# Designing a minibinder for a Streptomyces immunity protein

The target was an Immunity protein 35 domain-containing protein from Streptomyces.

Target sequence: MLNRNEAERAAANFLAEASKTWGASSNVRIDHECCFTDQGQFIAPYNHVEFLDHGREEMQLGGNLPVAVDLSTGACRFITLAEADDFMARDLL

Starting binder: MLPPFPFPFPVSGDEESREIFREAAEEIIEALKDYDDEDAKELREAAEEVAEAEDDDDFLEAIKELREVIKEVPPEQRKKYEGLFAAFMMFRPR

The two are predicted to dock like this:
């Protein structure tokens, strides 16, 4: 079972690998302050570094579905829109 | 990655990004052109504002409005157009 630090690292590594081909959108990082756990998954939102660290609203991303880390296996994926809708309805996202 | 858009885009980072969002908005308009219900009308109107925006401030405001309208769409309809709608959602925008 991953602890929070392990889950954050797994999410960060997955995002770094996925973002290698995103061009202008590759300068991204996990938004550590907005991460949460739900039903055995660690949900890690992310955004462009220029938005998160420098307040550049024009660099905020559309379509930036969070990373989900399975806490029992460490497997990573991006969540679906349906999952994001559920989290938003519950004020988690 | 999202199938219709291989990765997230900055909402107003450059003209290429804005054009991608304009094209997605035009696809929403086309997909809903024959629907008469109030939700479909509201969604098309918001997507039209994105497609017609001429400067960065109008574009950003239109994107934010379309995002809010998409949140009101019933889940079954959002699933049908998941890729297009997801492109406009800015998860944790602050």
């Amino acid at each position: 079972m991953l602890n929070r630090n392990e889950a954050e690292r797994a999410a960060a590594n997955f995002l770094a690998e996925a973002s290698k081909t995103w061009g202008a959108s590759s300068n991204v990082r996990i938004d550590h302050e907005c991460c949460f756990t739900d039903q055995g998954q660690f949900i890690a939102p992310y955004n462009h570094v220029e938005f998160l660290d420098h307040g550049r609203e024009e660099m905020q991303l559309g379509g930036n579905l969070p990373v989900a880390v399975d806490l029992s296996t460490g497997a990573c994926r991006f969540i679906t829109l349906a999952e994001a809708d559920d989290f938003m309805a519950r004020d988690l996202l | 990655m999202l199938p219709p858009f291989p990765f997230p885009f900055p909402v107003s980072g450059d003209e290429e990004s804005r054009e991608i969002f304009r094209e997605a908005a035009e696809e929403i308009i086309e997909a809903l052109k024959d629907y008469d219900d109030e939700d479909a009308k509201e969604l098309r109107e918001a997507a039209e504002e994105v497609a017609e925006a001429e400067d960065d401030d109008d574009f950003l405001e239109a994107i934010k409005e379309l995002r809010e309208v998409i949140k009101e769409v019933p889940p079954e309809q959002r699933k049908k157009y998941e890729g297009l709608f997801a492109a406009f959602m800015m998860f944790r925008p602050r």

Every structure and outcome here was computed, not measured in an experiment.

## Around target Gly63 and Asn64

The first design added Met1Phe/Ala87Tyr to the starting binder, and the pair was predicted to be tolerated. Binder position 1 made no steady target contact with either side chain. Helical Ala87 had formed a backbone hydrogen bond with target Gly63, whereas tyrosine only grazed Gly62 and Gly63. Binder Glu82 also lost its bond to target Leu81, but Ala86 gained contact with that leucine and Phe91 with target Leu93, perhaps compensating. The starting binder remained the template, the best design so far and the basis for the next.

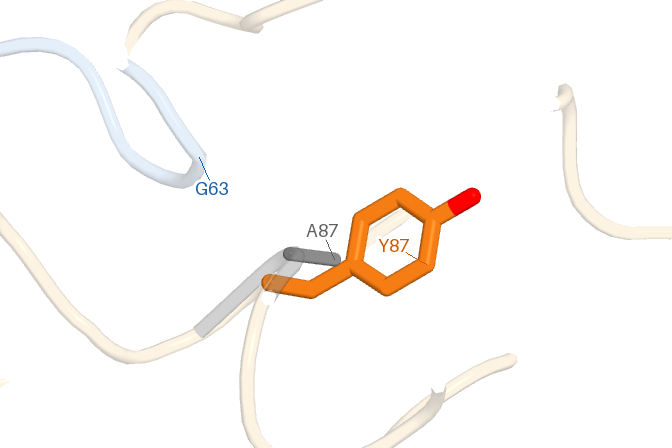
Ala87Tyr beside target Gly63, with the old side chain in gray, the new one in orange and the target in blue. These views use one predicted model apiece and draw its polar contacts as dashes; the text follows the consensus of the predictions, so the two can differ.

Phe7Tyr/Arg78Lys/Phe91Tyr left the modelled interaction about the same, and the template stood. Each swap preserved the essential chemistry. Binder Tyr7 still lay against target Trp22, and Lys78 kept the salt bridge to target Asp85. Tyr91 occupied much the same hydrophobic patch as phenylalanine, among target Leu65, Pro66, Ala84 and Met88, which apparently had room for a hydroxyl group.

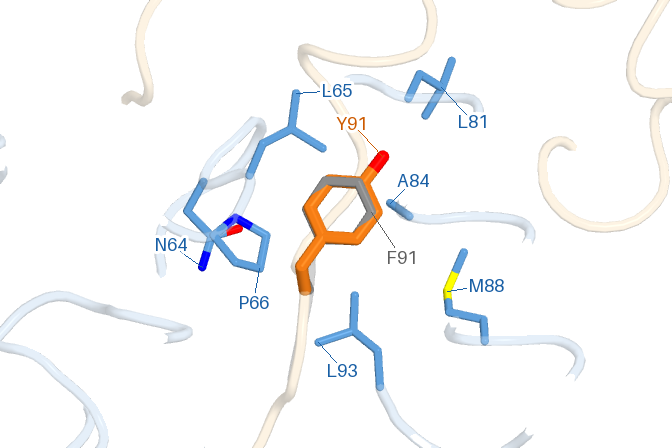
Phe91Tyr among target Asn64, Leu65, Pro66, Leu81, Ala84, Met88 and Leu93.

Phe9Glu/Val11Ser/Met90Leu was computed to be unfavorable. In the template, binder Phe9 and Val11 paired through their backbones with target Gly62 and Gln60, and Met90 rested on the same glutamine. The variant could not be placed reliably. More polar side chains may have unsettled the loop presenting those backbone groups, though no one mutation could be blamed.

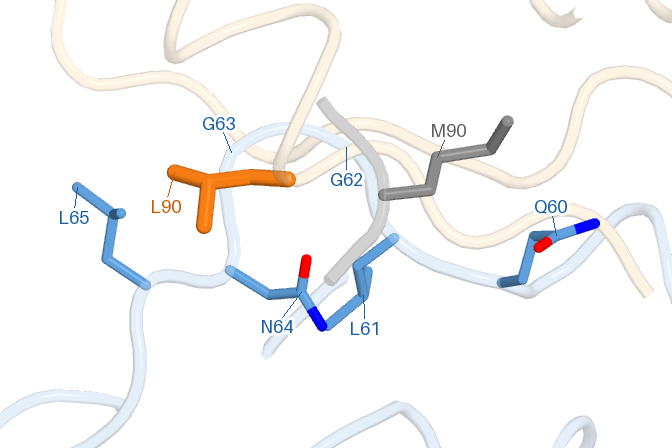
Met90Leu near target Gln60 through Leu65, with the variant laid onto the template's pose.

With Phe9Gln/Pro93Leu, the prediction was neutral, so neither mutation was kept. Binder Gln9 retained the backbone bond to target Gly62, showing that this contact did not need an aromatic ring. Pro93 had only brushed target Gln60, while leucine reached target Cys34 and Leu93. Elsewhere, binder Leu60 met target Glu58 and binder Arg67 bonded to target Gln60, although binder Glu82 again lost its bond. The added contacts brought no net benefit.

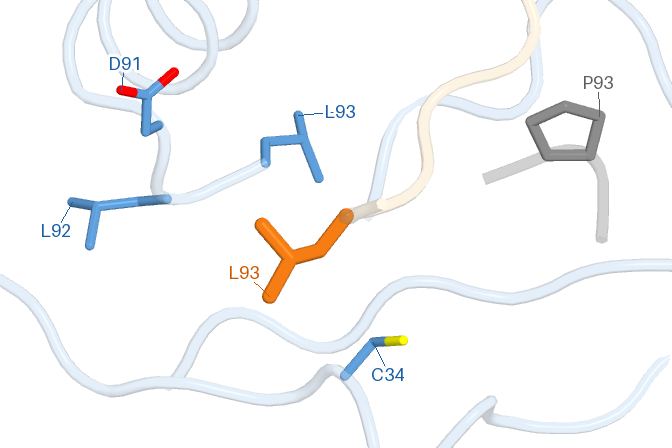
Pro93Leu near target Cys34, Asp91, Leu92 and Leu93, with the old binder laid onto the new pose.

The modelled interaction got weaker with Pro10Asn/Phe91Gln. Binder Pro10 had nestled against target Ser25, Met59 and Leu61, and Phe91 had filled the patch around target Pro66 and Met88. No dependable pose emerged for the variant. Both mutations put a polar amide where a nonpolar ring had been, and burying an amide without hydrogen-bond partners is costly, so either could have contributed.

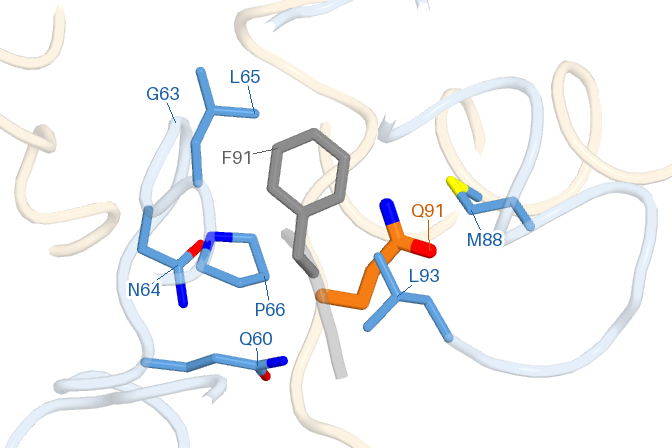
Phe91Gln with target Asn64, Leu65, Pro66, Met88 and Leu93.

Ala86Ser/Phe91Tyr was predicted to be tolerated, without displacing the template. Binder Ser86 kept alanine's backbone bond to target Gly63 and touched target Leu81. Tyr91 again sat in the hydrophobic patch and preserved the backbone hydrogen bond to target Asn64. A small residue at 86 and an aromatic one at 91 seemed enough to maintain this arrangement.

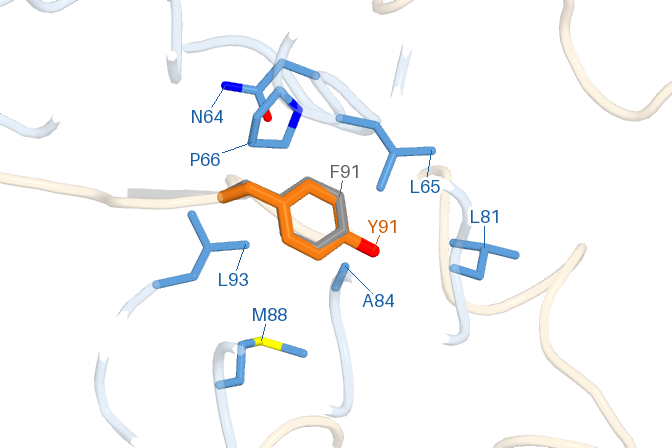
Phe91Tyr shown with target Asn64, Pro66, Ala84, Met88 and Leu93.

## The binder's N-terminal loop, near target Trp22 and Leu61

Pro10Trp/Pro93Val was predicted to be damaging. Binder Pro93 had made little contact, so Pro10, seated against target Met59 and Leu61, was the likelier source. Tryptophan is much larger than proline and lacks its restraint on the backbone. The new binding geometry was uncertain, however, and the mutations were not tested separately.

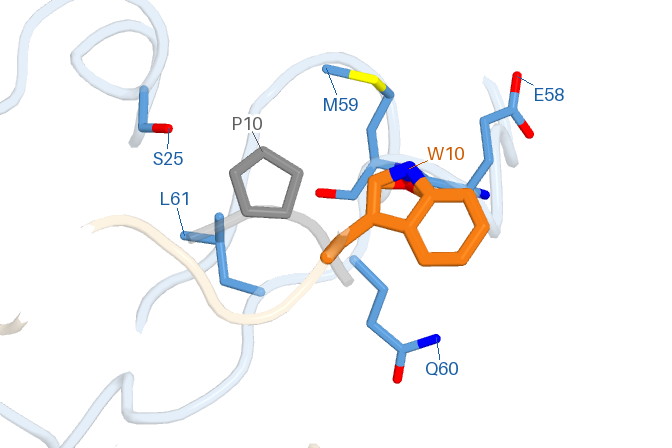
Pro10Trp beside target Ser25 and Glu58 through Leu61.

Phe7His, on its own, was computed to be favorable and became the new template. Histidine lay against target Trp22 just as phenylalanine had, offering a smaller, more polar aromatic ring. The gains appeared elsewhere: binder Gly13 formed a backbone bond with target Glu58, Ala86 met target Leu81, and Phe91 reached target Leu93. Histidine may have let the binder settle differently, though its own contact did not explain the improvement.

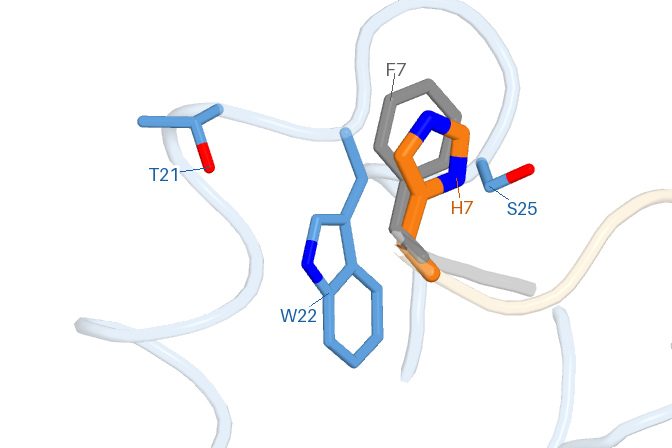
Phe7His next to target Thr21, Trp22 and Ser25.

Pro8Trp/Arg67Gln made the modelled interaction far weaker. Binder Pro8 had been tucked among target Trp22, Tyr46, Leu61 and Asn64, with a backbone hydrogen bond to target Ser25. Arg67 had no consistent target partner in this template. The variant gave no trustworthy pose, but proline's compact ring suits a niche lined with aromatics, and tryptophan plausibly overfilled it.

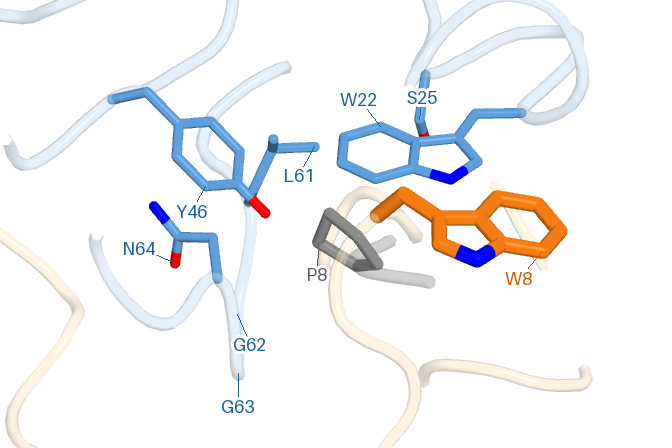
Pro8Trp among target Trp22, Ser25, Tyr46, Leu61 and Asn64.

## The binder's helices and the patch at target Met88

Leu60Arg/Pro75Phe/Phe91Tyr came out as unfavorable in the computation. Binder Leu60 had leaned on target Glu57 and Glu58, Pro75 on target Ala89, and Phe91 on the hydrophobic patch. Their replacements could not be located with confidence. Because Tyr91 had been tolerated in the earlier template, suspicion fell on the helical positions, where one mutation added charge and the other bulk.

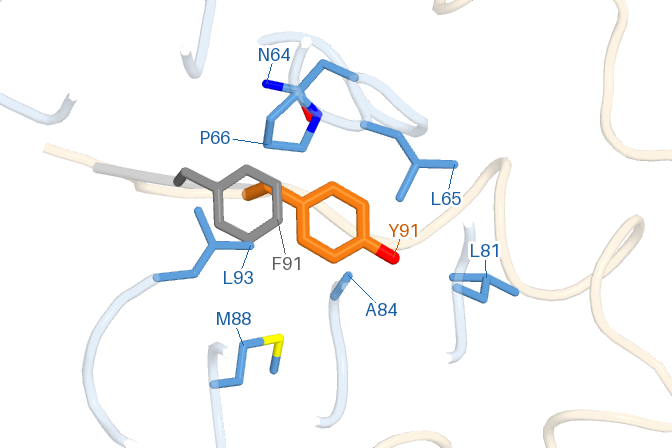
Phe91Tyr with target Leu65, Pro66, Leu81, Ala84 and Met88.

Arg67Glu/Phe91Val was predicted to be severely damaging. Binder Phe91 had spanned target Asn64, Pro66, Met88 and Leu93, and valine, although hydrophobic, was probably too short to do the same. Arg67 had lacked a steady contact, but reversing its charge near an acidic target might also have hurt. With no reliable pose, both explanations remained open.

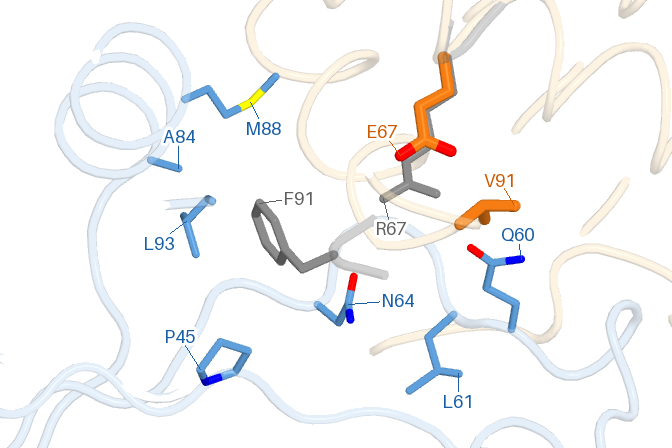
Phe91Val and Arg67Glu laid onto the template's pose, near target Gln60, Leu61, Asn64, Met88 and Leu93.

The single mutation Leu60Lys weakened the modelled interaction. Lysine might seem a natural partner for target Glu57 and Glu58, where the binder's leucine had rested, yet the variant had no well-defined placement. Leucine may have suited the nonpolar stems of those glutamates or supported the binder's own fold. Either reading would also fit the earlier design containing Leu60Arg.

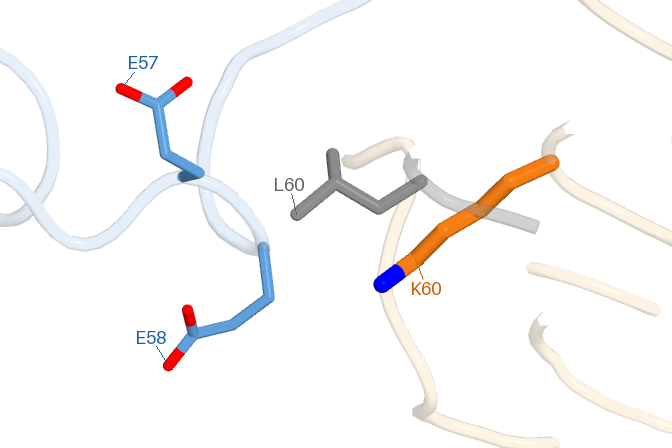
Leu60Lys beside target Glu57 and Glu58.

## Along the target backbone from Glu58 to Gly63

Pro10Phe/Ala87Leu was computed to be unfavorable. Binder Phe10 kept proline's contacts with target Met59 and Leu61 and added target Ala24, Ser25 and His48. Meanwhile, binder Ser12 and Gly13 lost their backbone bonds to target Glu58, and Leu87, like tyrosine before it, gave up the bond to target Gly63. The larger side chains seem to have gained surface at the expense of backbone pairing.

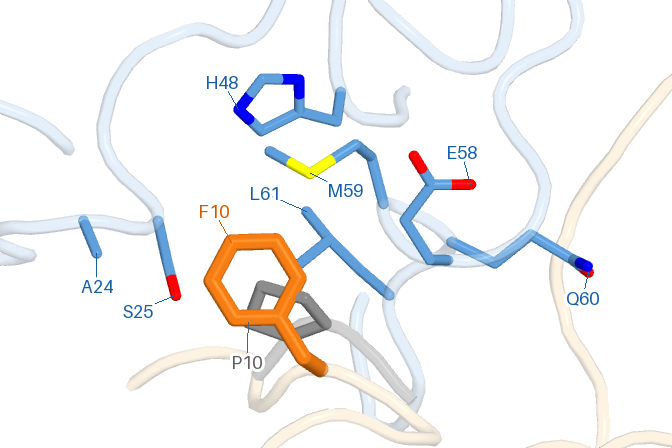
Pro10Phe among target Ala24, Ser25, His48, Met59 and Leu61.

For His7Ala/Pro8Ser/Ala86Pro, the predicted effect was damaging. The mutations removed the binder's ring against target Trp22 and the proline beside target Tyr46. They also put a proline, which cannot donate a backbone hydrogen bond, into the helix touching target Leu81. Any of these could have mattered, and the resulting pose was too uncertain to interpret.

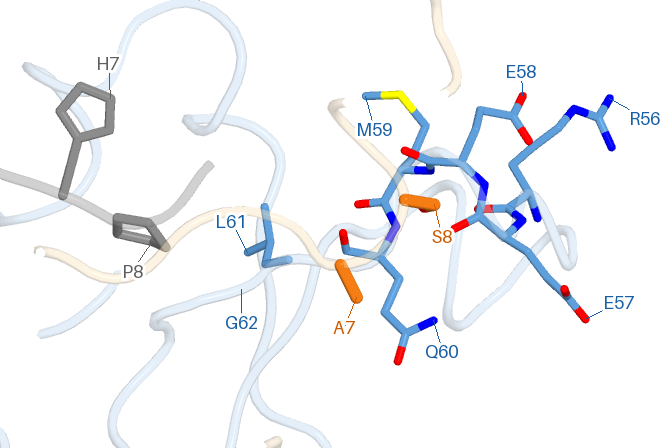
Pro8Ser and His7Ala laid onto the template's pose, with target Arg56 through Gly62.

Phe9Ile/Met90Gly was predicted to be advantageous, and both mutations joined His7 in the template. Binder Ile9 kept the backbone bond to target Gly62. Met90 had lain against target Gln60 and Leu61, whereas glycine only skimmed target Asn64, so the contacts offered no direct explanation. Branched isoleucine may have favored an extended backbone, or glycine may have eased the loop leading into Phe91.

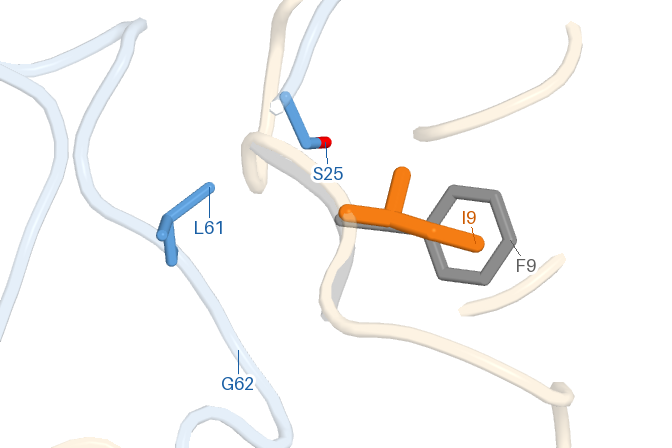
Phe9Ile near target Ser25, Leu61 and Gly62.

With Ser12Gly/Pro75Ala/Lys79Arg, the modelled interaction got stronger, and all three were carried forward. Binder Gly12 held the backbone bond to target Glu58 but lost serine's packing there. Ala75 made only glancing contact with target Ala89, where proline had rested. Arg79 came just within reach of target Asp85, while lysine had had no steady partner. Charge attraction or backbone freedom might have helped, but these contacts did not clearly account for the gain.

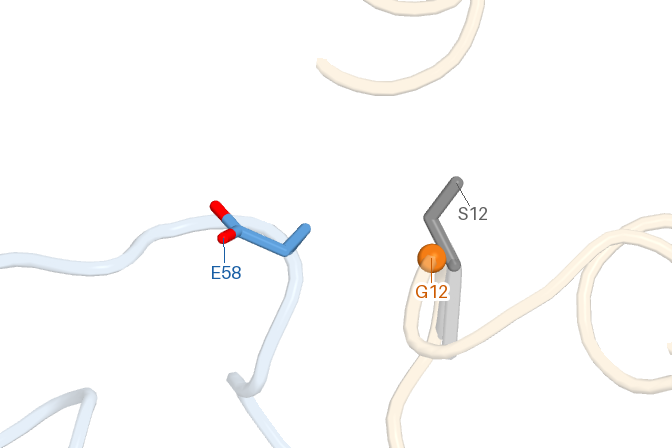
Ser12Gly beside target Glu58.

Met1Gly/Gly13Lys was computed to be favorable and was adopted. Binder position 1 went from no steady contact to a faint one with target Leu81. Lys13 kept glycine's backbone bond to target Glu58 and added packing against target Ala24 and Met59, something lysine's long hydrocarbon stem can provide. That made it the more plausible contributor, although it was not tested alone.

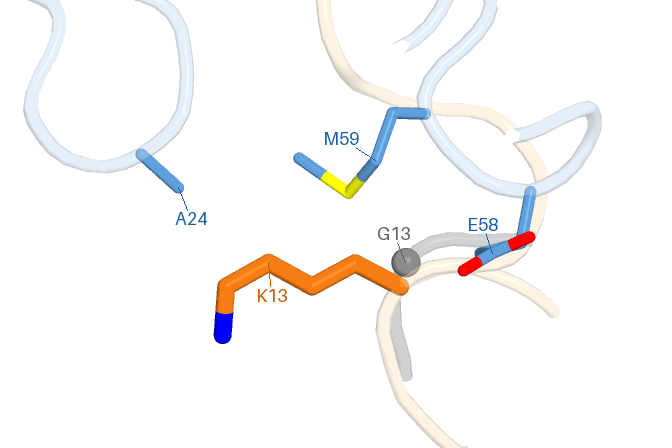
Gly13Lys with target Ala24, Glu58 and Met59.

## What this target wants from a binder

That last design was the best overall, with a predicted interaction far stronger than the starting binder's and a confidently modelled interface. It carried Met1Gly/Phe7His/Phe9Ile/Ser12Gly/Gly13Lys/Pro75Ala/Lys79Arg/Met90Gly.

Final binder: GLPPFPHPIPVGKDEESREIFREAAEEIIEALKDYDDEDAKELREAAEEVAEAEDDDDFLEAIKELREVIKEVPAEQRRKYEGLFAAFMGFRPR

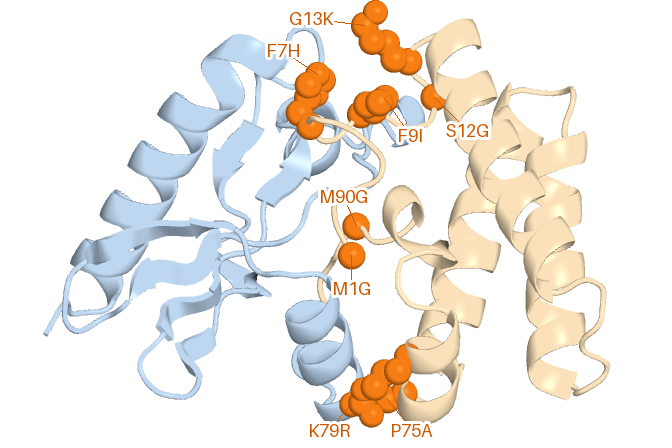
The whole final complex, with the target in pale blue, the binder in pale orange and side chains that differ from the start as orange spheres.

The predictions favored backbone pairing along the target's Glu58 to Asn64 stretch. Binder Ile9, Val11, Gly12 and Lys13 supplied it from the N-terminal loop, and Ala87 and Met89 from near the other end of the chain. Position 9 kept its bond with quite different side chains, while position 87 kept its bond with alanine but not with tyrosine or leucine.

Around that pairing, the predictions favored a ring at binder position 7 against target Trp22, with histidine the best tried, and compact prolines at 8 and 10. They also favored leucine at 60 and an aromatic ring at 91 for the patch around target Pro66 and Met88. Either arginine or lysine at 78 maintained the salt bridge to target Asp85. Isoleucine at 9, glycines at 12 and 90, and lysine at 13 belonged to favorable combinations, though none was isolated.

The clearest single change to avoid was lysine at binder position 60, despite the acidic target residues nearby. Combined mutations also argued against replacing the prolines at 8 and 10 or putting a smaller, nonaromatic residue at 91. Added bulk was best avoided wherever it cost the binder its modelled backbone hydrogen bonds.